Shaping a nanobody for a DUF493 domain

How does a binder cover a surface where oily side chains, charged groups and bare backbone lie side by side? Burying the oily parts is generally favorable, but each polar group that loses its water needs a new partner. Our target, a DUF493 domain-containing protein from Reichenbachiellaceae, poses this problem across helices, strands and loops.

The target sequence, possibly one domain of the protein: MSWDEKAFVEKLEGTHDFPDNYTFKFIVKPEHQPKVEALLPGAEIKLKPSSGNKYVSITLNQKMNSSQEVVEVYKQANKIEGIIAL

The starting nanobody (VHH): QVQLVESGGGLVQPGGSLRLSCAASGFTFSLYNMNWVRQPPGKGLEWVSDIGVIMGQTTYADSVEGRFTIIRDNDKKMVYLQMTSLKTEDTAVYYCARGRDDDDVQDPLSYLDYEGQGTQVTVSS

Computed backbone of the complex, before any changes:
């Protein structure tokens, strides 16, 4: 049904004092890596390909201005086929 | 005390359907990715599917895409796996697993925390 955005925002605001650094972690197939990187063009990026190169783990770190800005990144990420957001 | 209790397994013919259930307790269910993994006879764990927190995004292993559907019900704290077009290679013990939100990981299996006792699915004519 609908996801629990309110509970998620409450968790964000309980664990961060925005503006604050936030770490996004995603797993995608390698062909979608450029789409993930485009979500936050200025972010500090760490890449870890899986054994056999079937997946890539992408960590994006950036200062975010608000919990709403974080949620918006996840909404855009959700448009990427096969993405797993952590 | 985190608990995950799988059920719904059984013996089914190739081409058949089955729905697995997972009852979760002991944590804030709506804030965690939930997963199905499986262990075929004599083999290691194989990731099957993830259902996310944000917008309920679903992802699947290539071997099950188009045949399996992961579903969550946050109100009942339940995860389901609707399986169709079952093949003999789907024979395995199926486990429900909670995803972690805070690890150094490379693939879908490395995120997993807490597995229940599993439920046996056998696809055989």
């Amino acid at each position: 049904m609908s996801w629990d955005e309110k509970a998620f925002v409450e968790k964000l605001e309980g664990t961060h004092d925005f503006p604050d650094n936030y770490t996004f972690k995603f797993i995608v197939k390698p062909e979608h890596q450029p789409k993930v990187e485009a979500l936050l063009p200025g972010a500090e990026i760490k890449l870890k390909p899986s054994s056999g190169n079937k997946y890539v783990s992408i960590t994006l770190n950036q200062k975010m201005n608000s919990s709403q800005e974080v949620v918006e990144v996840y909404k855009q990420a959700n448009k990427i086929e096969g993405i797993i957001a952590l | 005390q985190v608990q995950l209790v799988e059920s719904g397994g059984g013996l089914v013919q190739p081409g058949g359907s089955l729905r697995l259930s997972c009852a979760a307790s002991g944590f804030t269910f709506s804030l965690y990715n939930m997963n199905w993994v499986r262990q075929p006879p004599g083999k290691g764990l194989e990731w099957v599917s993830d259902i996310g927190v944000i917008m309920g995004q679903t992802t699947y292993a290539d071997s099950v895409e188009g045949r399996f559907t992961i579903i969550r019900d946050n109100d009942k704290k339940m995860v389901y796996l609707q399986m169709t077009s079952l093949k003999t290679e789907d024979t395995a013990v199926y486990y429900c697993a909670r995803g972690r939100d805070d690890d150094d990981v490379q693939d879908p299996l490395s995120y997993l925390d807490y597995e229940g006792q599993g439920t046996q699915v056998t696809v055989s004519s």

Every structure here, like every gain, loss or unchanged result, is computed rather than measured. Numbering runs sequentially along each chain and follows no antibody scheme. Each variant makes one mutation in the incumbent, the best binder so far, and is compared with it.

Binder M55 rests against target W3, K75 and N78. What follows from M to E at position 55?

Prediction: The variant ranks far worse. It yields no reliable pose, so contacts cannot tell us why this sequence fares poorly with a charge there.

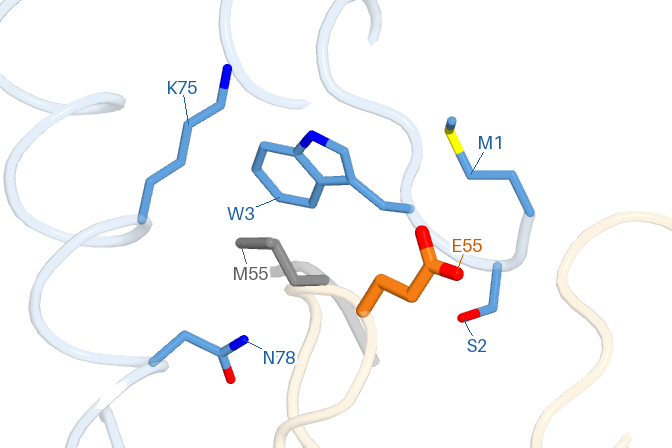
M to E at position 55, with the old side chain gray, the new one orange, and target residues including W3, K75 and N78 blue. In every panel, a dashed line is a polar contact in that particular model; some don't hold up in repeat predictions, and the text doesn't count them.

Binder Y111 lies against target I27 and L86. Does this hydrophobic patch suit Y to W at position 111?

Prediction: Tryptophan comes out far behind, with no dependable placement of the binder. Its larger ring may not fit a space that suits tyrosine.

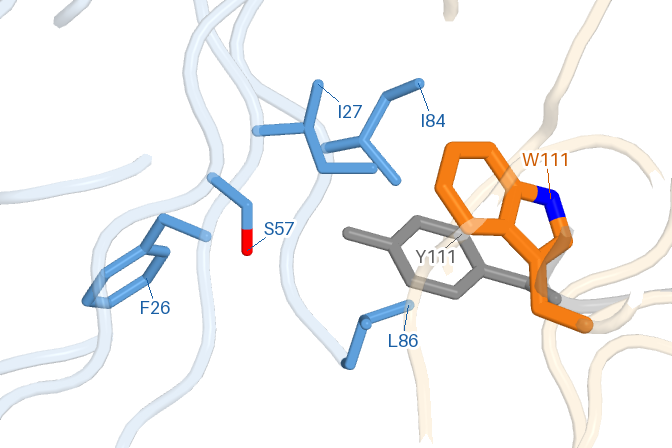
Y to W at position 111, overlaid on the incumbent's pose beside target I27 and L86.

What about Y to G at position 111, which removes the side chain touching target I27 and L86?

Prediction: Glycine ranks worse, and the pose is uncertain. Leaving the patch uncovered is a plausible cost.

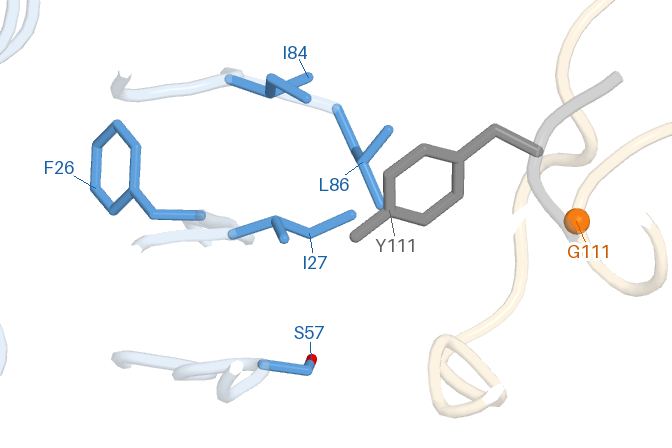
Y to G at position 111, near target I27, I84 and L86.

Binder D107 only grazes target I27, S50 and Y55. How does D to N at position 107 fare?

Prediction: It underperforms in silico and gives no trustworthy pose. Asparagine is similar in shape, so the charge may matter, though these light contacts do not show how.

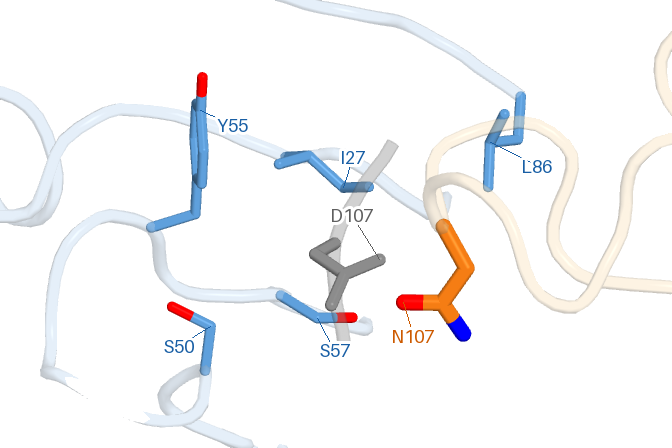
D to N at position 107, overlaid on the incumbent's pose beside target I27, S50 and Y55.

Return to the binder tyrosine against target I27 and L86. What does Y to D at position 111 do?

Prediction: Modelled affinity decreases, and the complex is poorly defined. A short, charged side chain probably cannot replace a ring on this nonpolar surface.

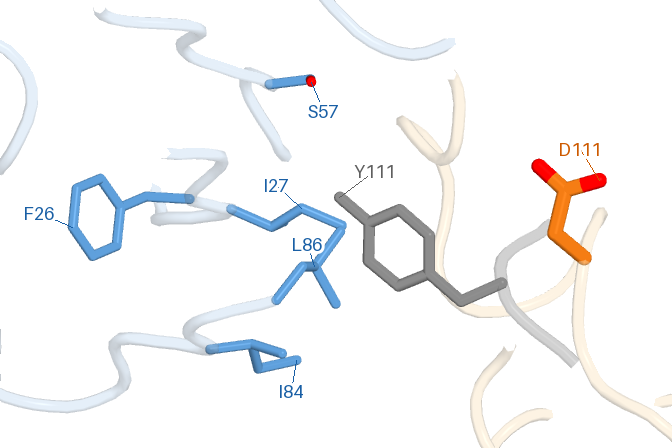
Y to D at position 111, overlaid on the incumbent's pose beside target I27 and L86.

Binder Q106 leans on K48 in a target strand. What would you expect from Q to I at position 106?

Prediction: The mutation is about neutral, and the incumbent stays. Isoleucine also touches target K48, suggesting that this contact needs no amide.

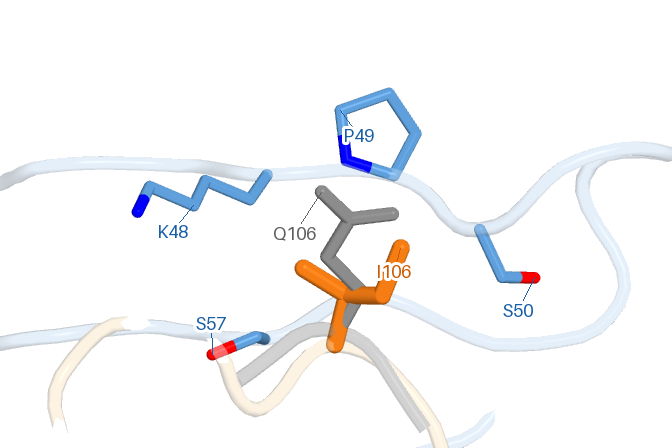
Q to I at position 106, near target K48, P49 and S50.

Binder Q57 hydrogen-bonds to the backbone of I83 in a target loop. What happens with Q to K at position 57?

Prediction: The variant ranks far better and becomes the incumbent. Lysine hydrogen-bonds to the backbone of target N78 and I80 and lies along N78. Its long reach and positive tip probably suit the carbonyl oxygens where helix gives way to loop. Elsewhere, binder L31 meets target F8, and binder I54 gains a backbone hydrogen bond to target N78, which binder M55 no longer touches.

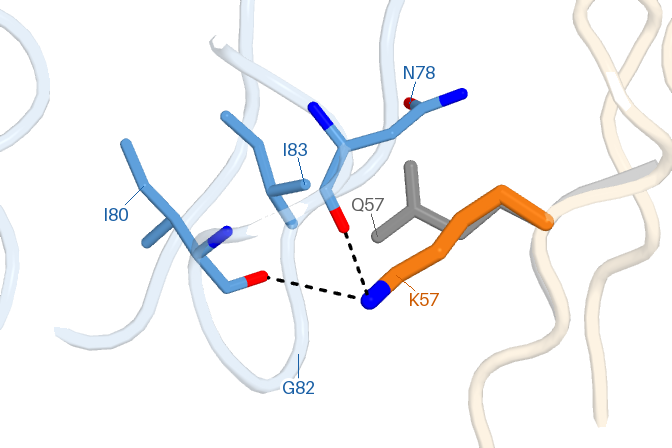
Q to K at position 57, near target N78, I80 and I83.

Binder V53 sits against F8 in a target helix. How does V to P at position 53 compare?

Prediction: Proline is strongly deleterious in the computation, which settles on no reliable pose. Its ring restricts the backbone and may distort this binder loop.

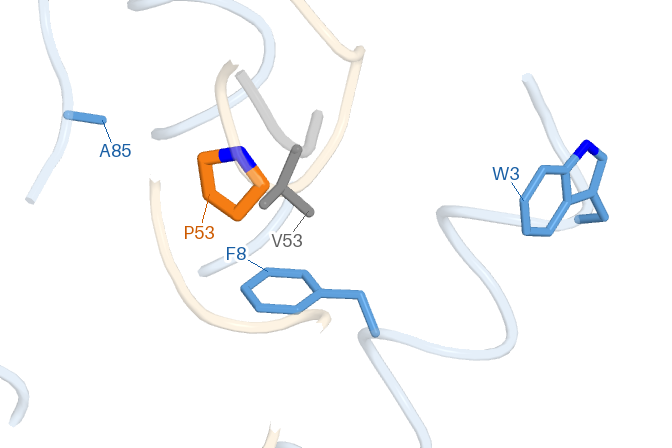
V to P at position 53, near target W3, F8 and A85.

Binder S30 touches target D4 and hydrogen-bonds to it. What comes of S to K at position 30?

Prediction: The variant comes out behind. Lysine forms a salt bridge with target D4 and contacts both D4 and A7, while binder L31 loses target F8. The ion pair may not repay the loss of serine's hydrogen bond and the neighboring packing.

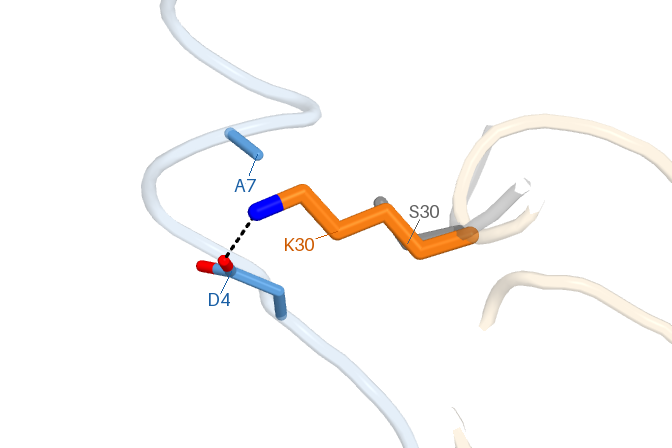
S to K at position 30, near target D4 and A7.

Binder I54 nestles among target W3, F8 and Y74, its backbone bonded to target N78. What about I to P at position 54?

Prediction: It ranks far worse. Proline still touches those aromatic rings, but the backbone hydrogen bond disappears and binder L31 leaves target F8. New contacts from binder M55 to target N78 and binder R72 to target S2 suggest a shifted, less favorable fit.

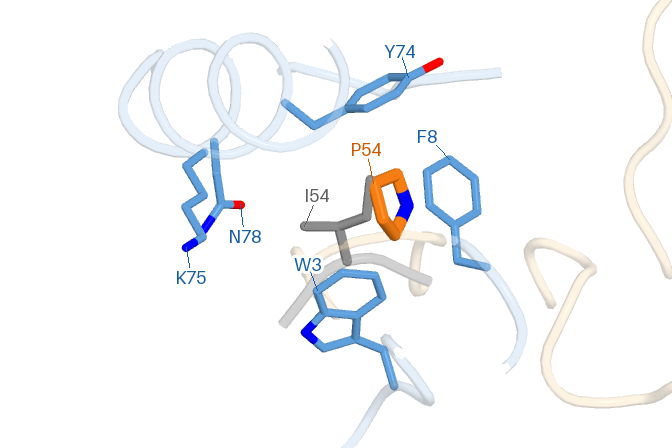
I to P at position 54, near target W3, F8, Y74 and N78.

Binder N33 makes a hydrogen bond to the backbone of target A85. Where does N to W at position 33 rank?

Prediction: It falls far behind, without a credible pose. A bulky indole probably cannot reproduce the small amide's close approach to the backbone.

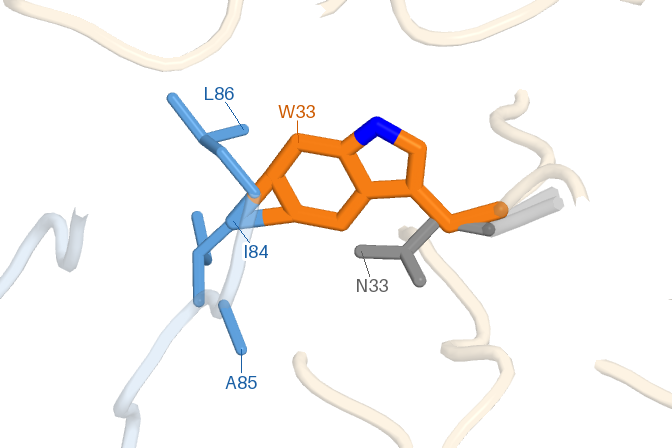
N to W at position 33, near target I84, A85 and L86.

In the current incumbent, Y111 contacts target L86. What follows from Y to F at position 111, which removes only the hydroxyl?

Prediction: Computed affinity decreases sharply. Phenylalanine touches target I27, I84 and L86, and binder M55 regains target N78. However, binder K57 loses its bond to target I80, and binder L31 loses target F8. The hydroxyl may help set the overall pose, although no target partner for it is evident.

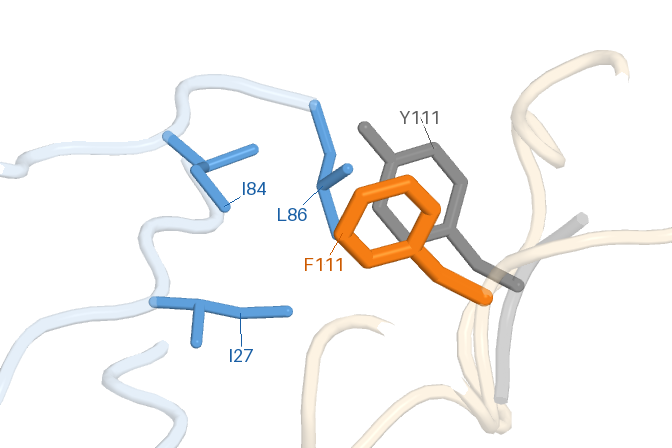
Y to F at position 111, near target I27, I84 and L86.

Binder P108 presses against target Y55 and I84. What does P to L at position 108 bring?

Prediction: The variant underperforms in silico. Leucine keeps those contacts and adds target I27, while binder Q106 gains a backbone hydrogen bond to target S50. Yet binder V105 loses target I27 and its backbone bond to target S57, and binder D107 leaves target Y55. Proline likely holds this loop in a shape that serves its neighbors.

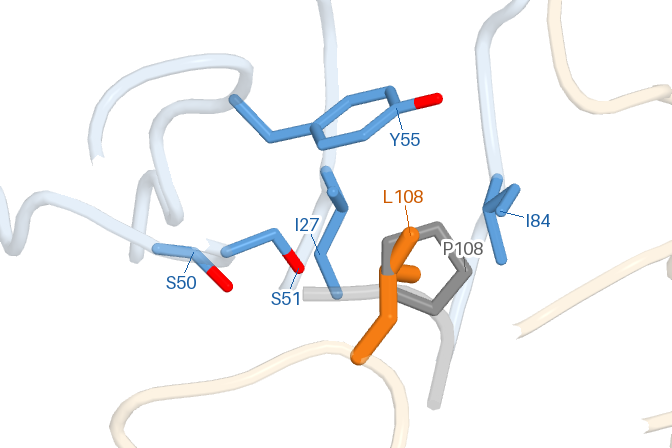
P to L at position 108, near target I27, Y55 and I84.

Binder D102 just brushes K25 in a target strand. How does D to N at position 102 fare?

Prediction: It outperforms the incumbent in silico and replaces it. Asparagine's contact with target K25 is equally faint; binder D101 now touches that lysine, and binder D103 loses a backbone hydrogen bond to it. These contacts do not explain the gain, though removing a charge from a run of aspartates might ease repulsion within the loop.

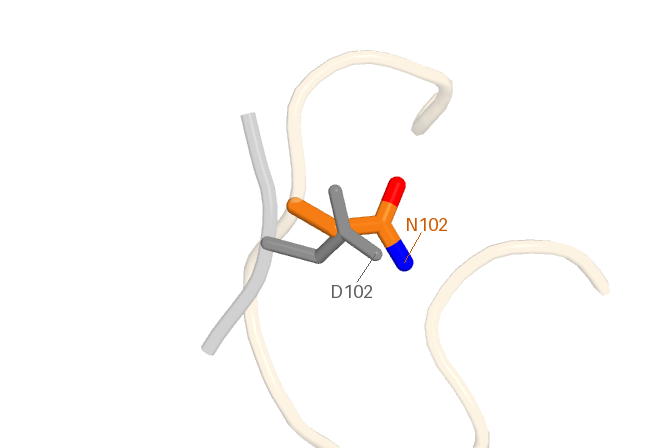
D to N at position 102, with no target residue close enough to draw.

Binder K57 bonds to the backbone of target N78 and I80. With binder N102 in place, what does K to Q at position 57 do?

Prediction: The reversal ranks far worse and leaves the pose uncertain. This supports the idea that lysine's reach and charge anchor the binder here.

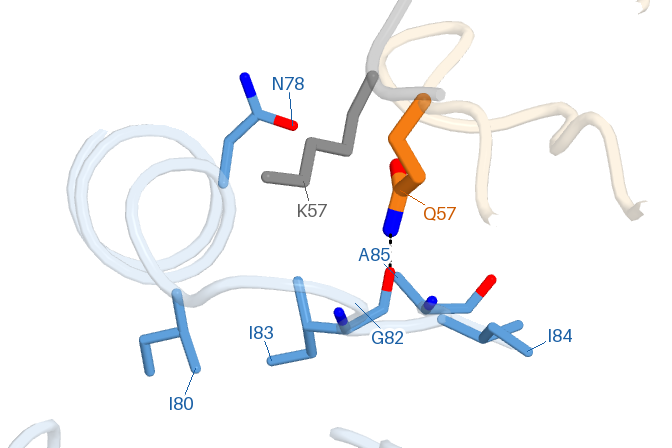
K to Q at position 57, near target N78, I80 and I83.

Take the same binder lysine, beside target N78 and I80. What about K to W at position 57?

Prediction: Tryptophan comes out far behind. It spreads over target Y74, A77, N78, I83 and A85 and bonds to the I83 backbone, as binder T59 now does too, while binder M55 meets target N78. But lysine's bonds vanish, as do the hydrogen bonds from binder S30 and I54 and the contact of binder L31 with target F8. Broader packing apparently cannot replace that network.

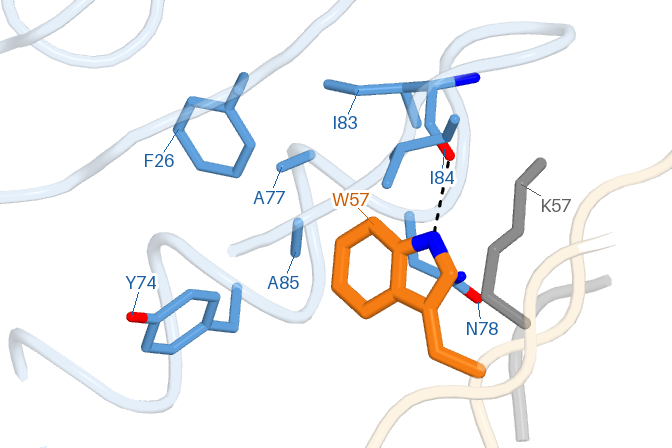
K to W at position 57, near target Y74, A77, N78 and I83.

Binder M55 now rests on target W3 and K75. What would you expect from M to E at position 55 in this incumbent?

Prediction: Modelled affinity increases, and the mutation is carried forward. Glutamate keeps those contacts and adds a salt bridge to target K75, although binder N74 loses a hydrogen bond to the backbone of target S2. The same mutation ranks far worse in the starting design, which lacks K57 and N102. Binder K57 may position the loop for the ion pair, but no variant separates its role in this from that of N102.

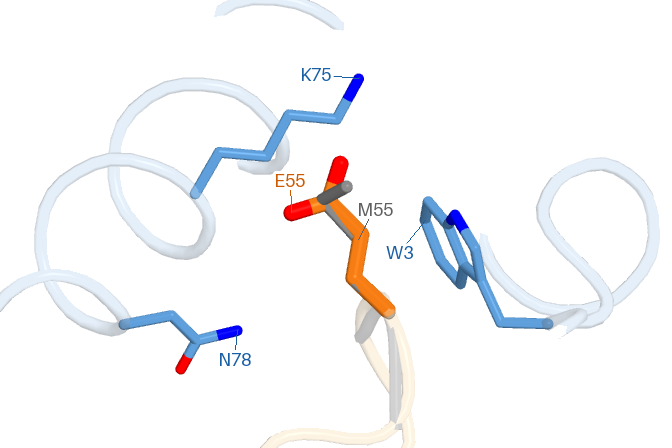
M to E at position 55, near target W3, K75 and N78.

Binder D50 lies against target I84. What happens with D to R at position 50?

Prediction: The mutation is strongly deleterious in silico. Arginine still touches target I84; binder E55 gains a hydrogen bond to target N78, and binder D104 a salt bridge to target K48. Meanwhile binder D103 loses its backbone bond to that lysine, and binder Q106 leaves target S50. Extra bulk and reversed charge may unsettle the neighboring loop.

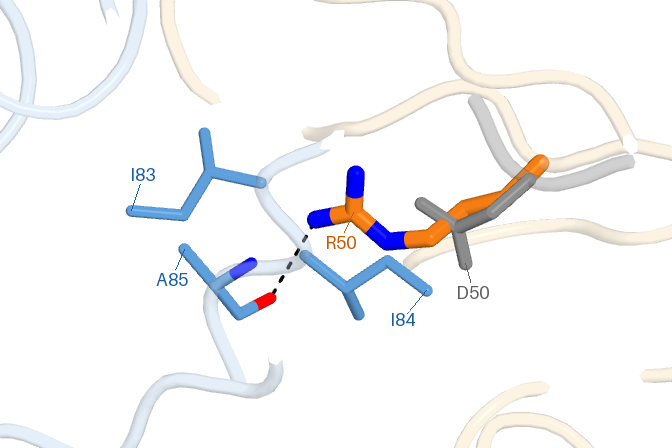
D to R at position 50, near target I83, I84 and A85.

Binder E55 touches target W3 and pairs with target K75. How does E to R at position 55 compare?

Prediction: Arginine ranks far worse, with no dependable pose. Repulsion from target K75 is a likely cause.

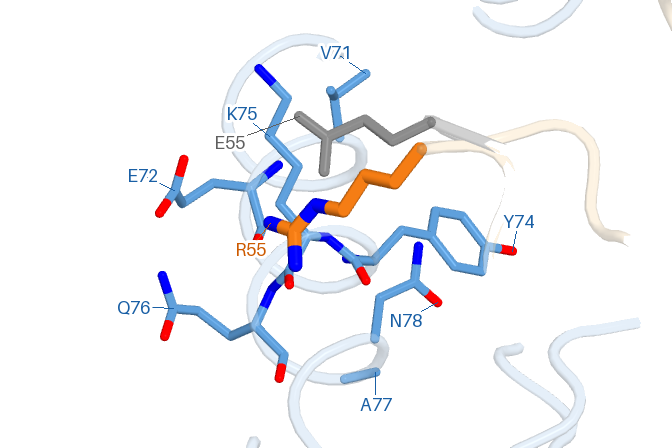
E to R at position 55, overlaid on the incumbent's pose beside target Y74, K75 and N78.

The best design overall carries Q to K at position 57, D to N at position 102 and M to E at position 55. It ranks far better than the start, and its interface is predicted with confidence.

Its sequence: QVQLVESGGGLVQPGGSLRLSCAASGFTFSLYNMNWVRQPPGKGLEWVSDIGVIEGKTTYADSVEGRFTIIRDNDKKMVYLQMTSLKTEDTAVYYCARGRDNDDVQDPLSYLDYEGQGTQVTVSS

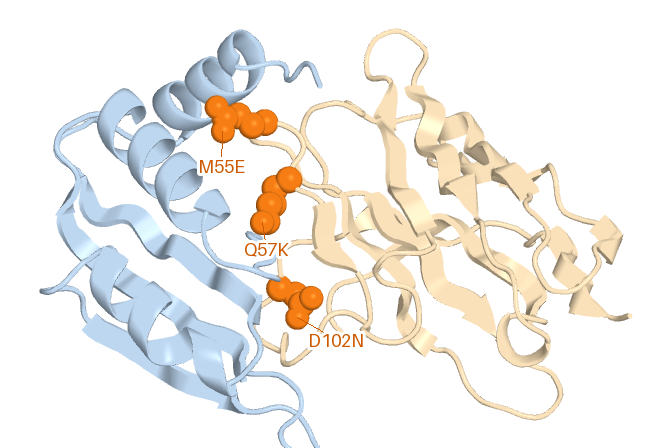
The final complex, with the target pale blue, the binder pale orange, and side chains that differ from the start as orange spheres.

What, then, does this target want? The predictions favor a binder with lysine at 57 to reach the backbone of target N78 and I80, and asparagine over aspartate at 102. With those present, they favor glutamate at 55 opposite target K75. Nonpolar binder residues L31, V53 and I54 cover the aromatic patch around target F8, while binder W47, V105, P108 and Y111 cover target I27, I84 and L86. Small polar side chains are preferred at binder positions 30 and 33, and aspartate at 50 and 107, whereas 106 accepts glutamine or isoleucine.

The predictions disfavor proline at binder position 53 or 54, tryptophan at 33 or 57, arginine at 50 or 55, leucine at 108, and every replacement tried for Y111. They also warn against adding packing or a salt bridge at the expense of the hydrogen bonds already in place.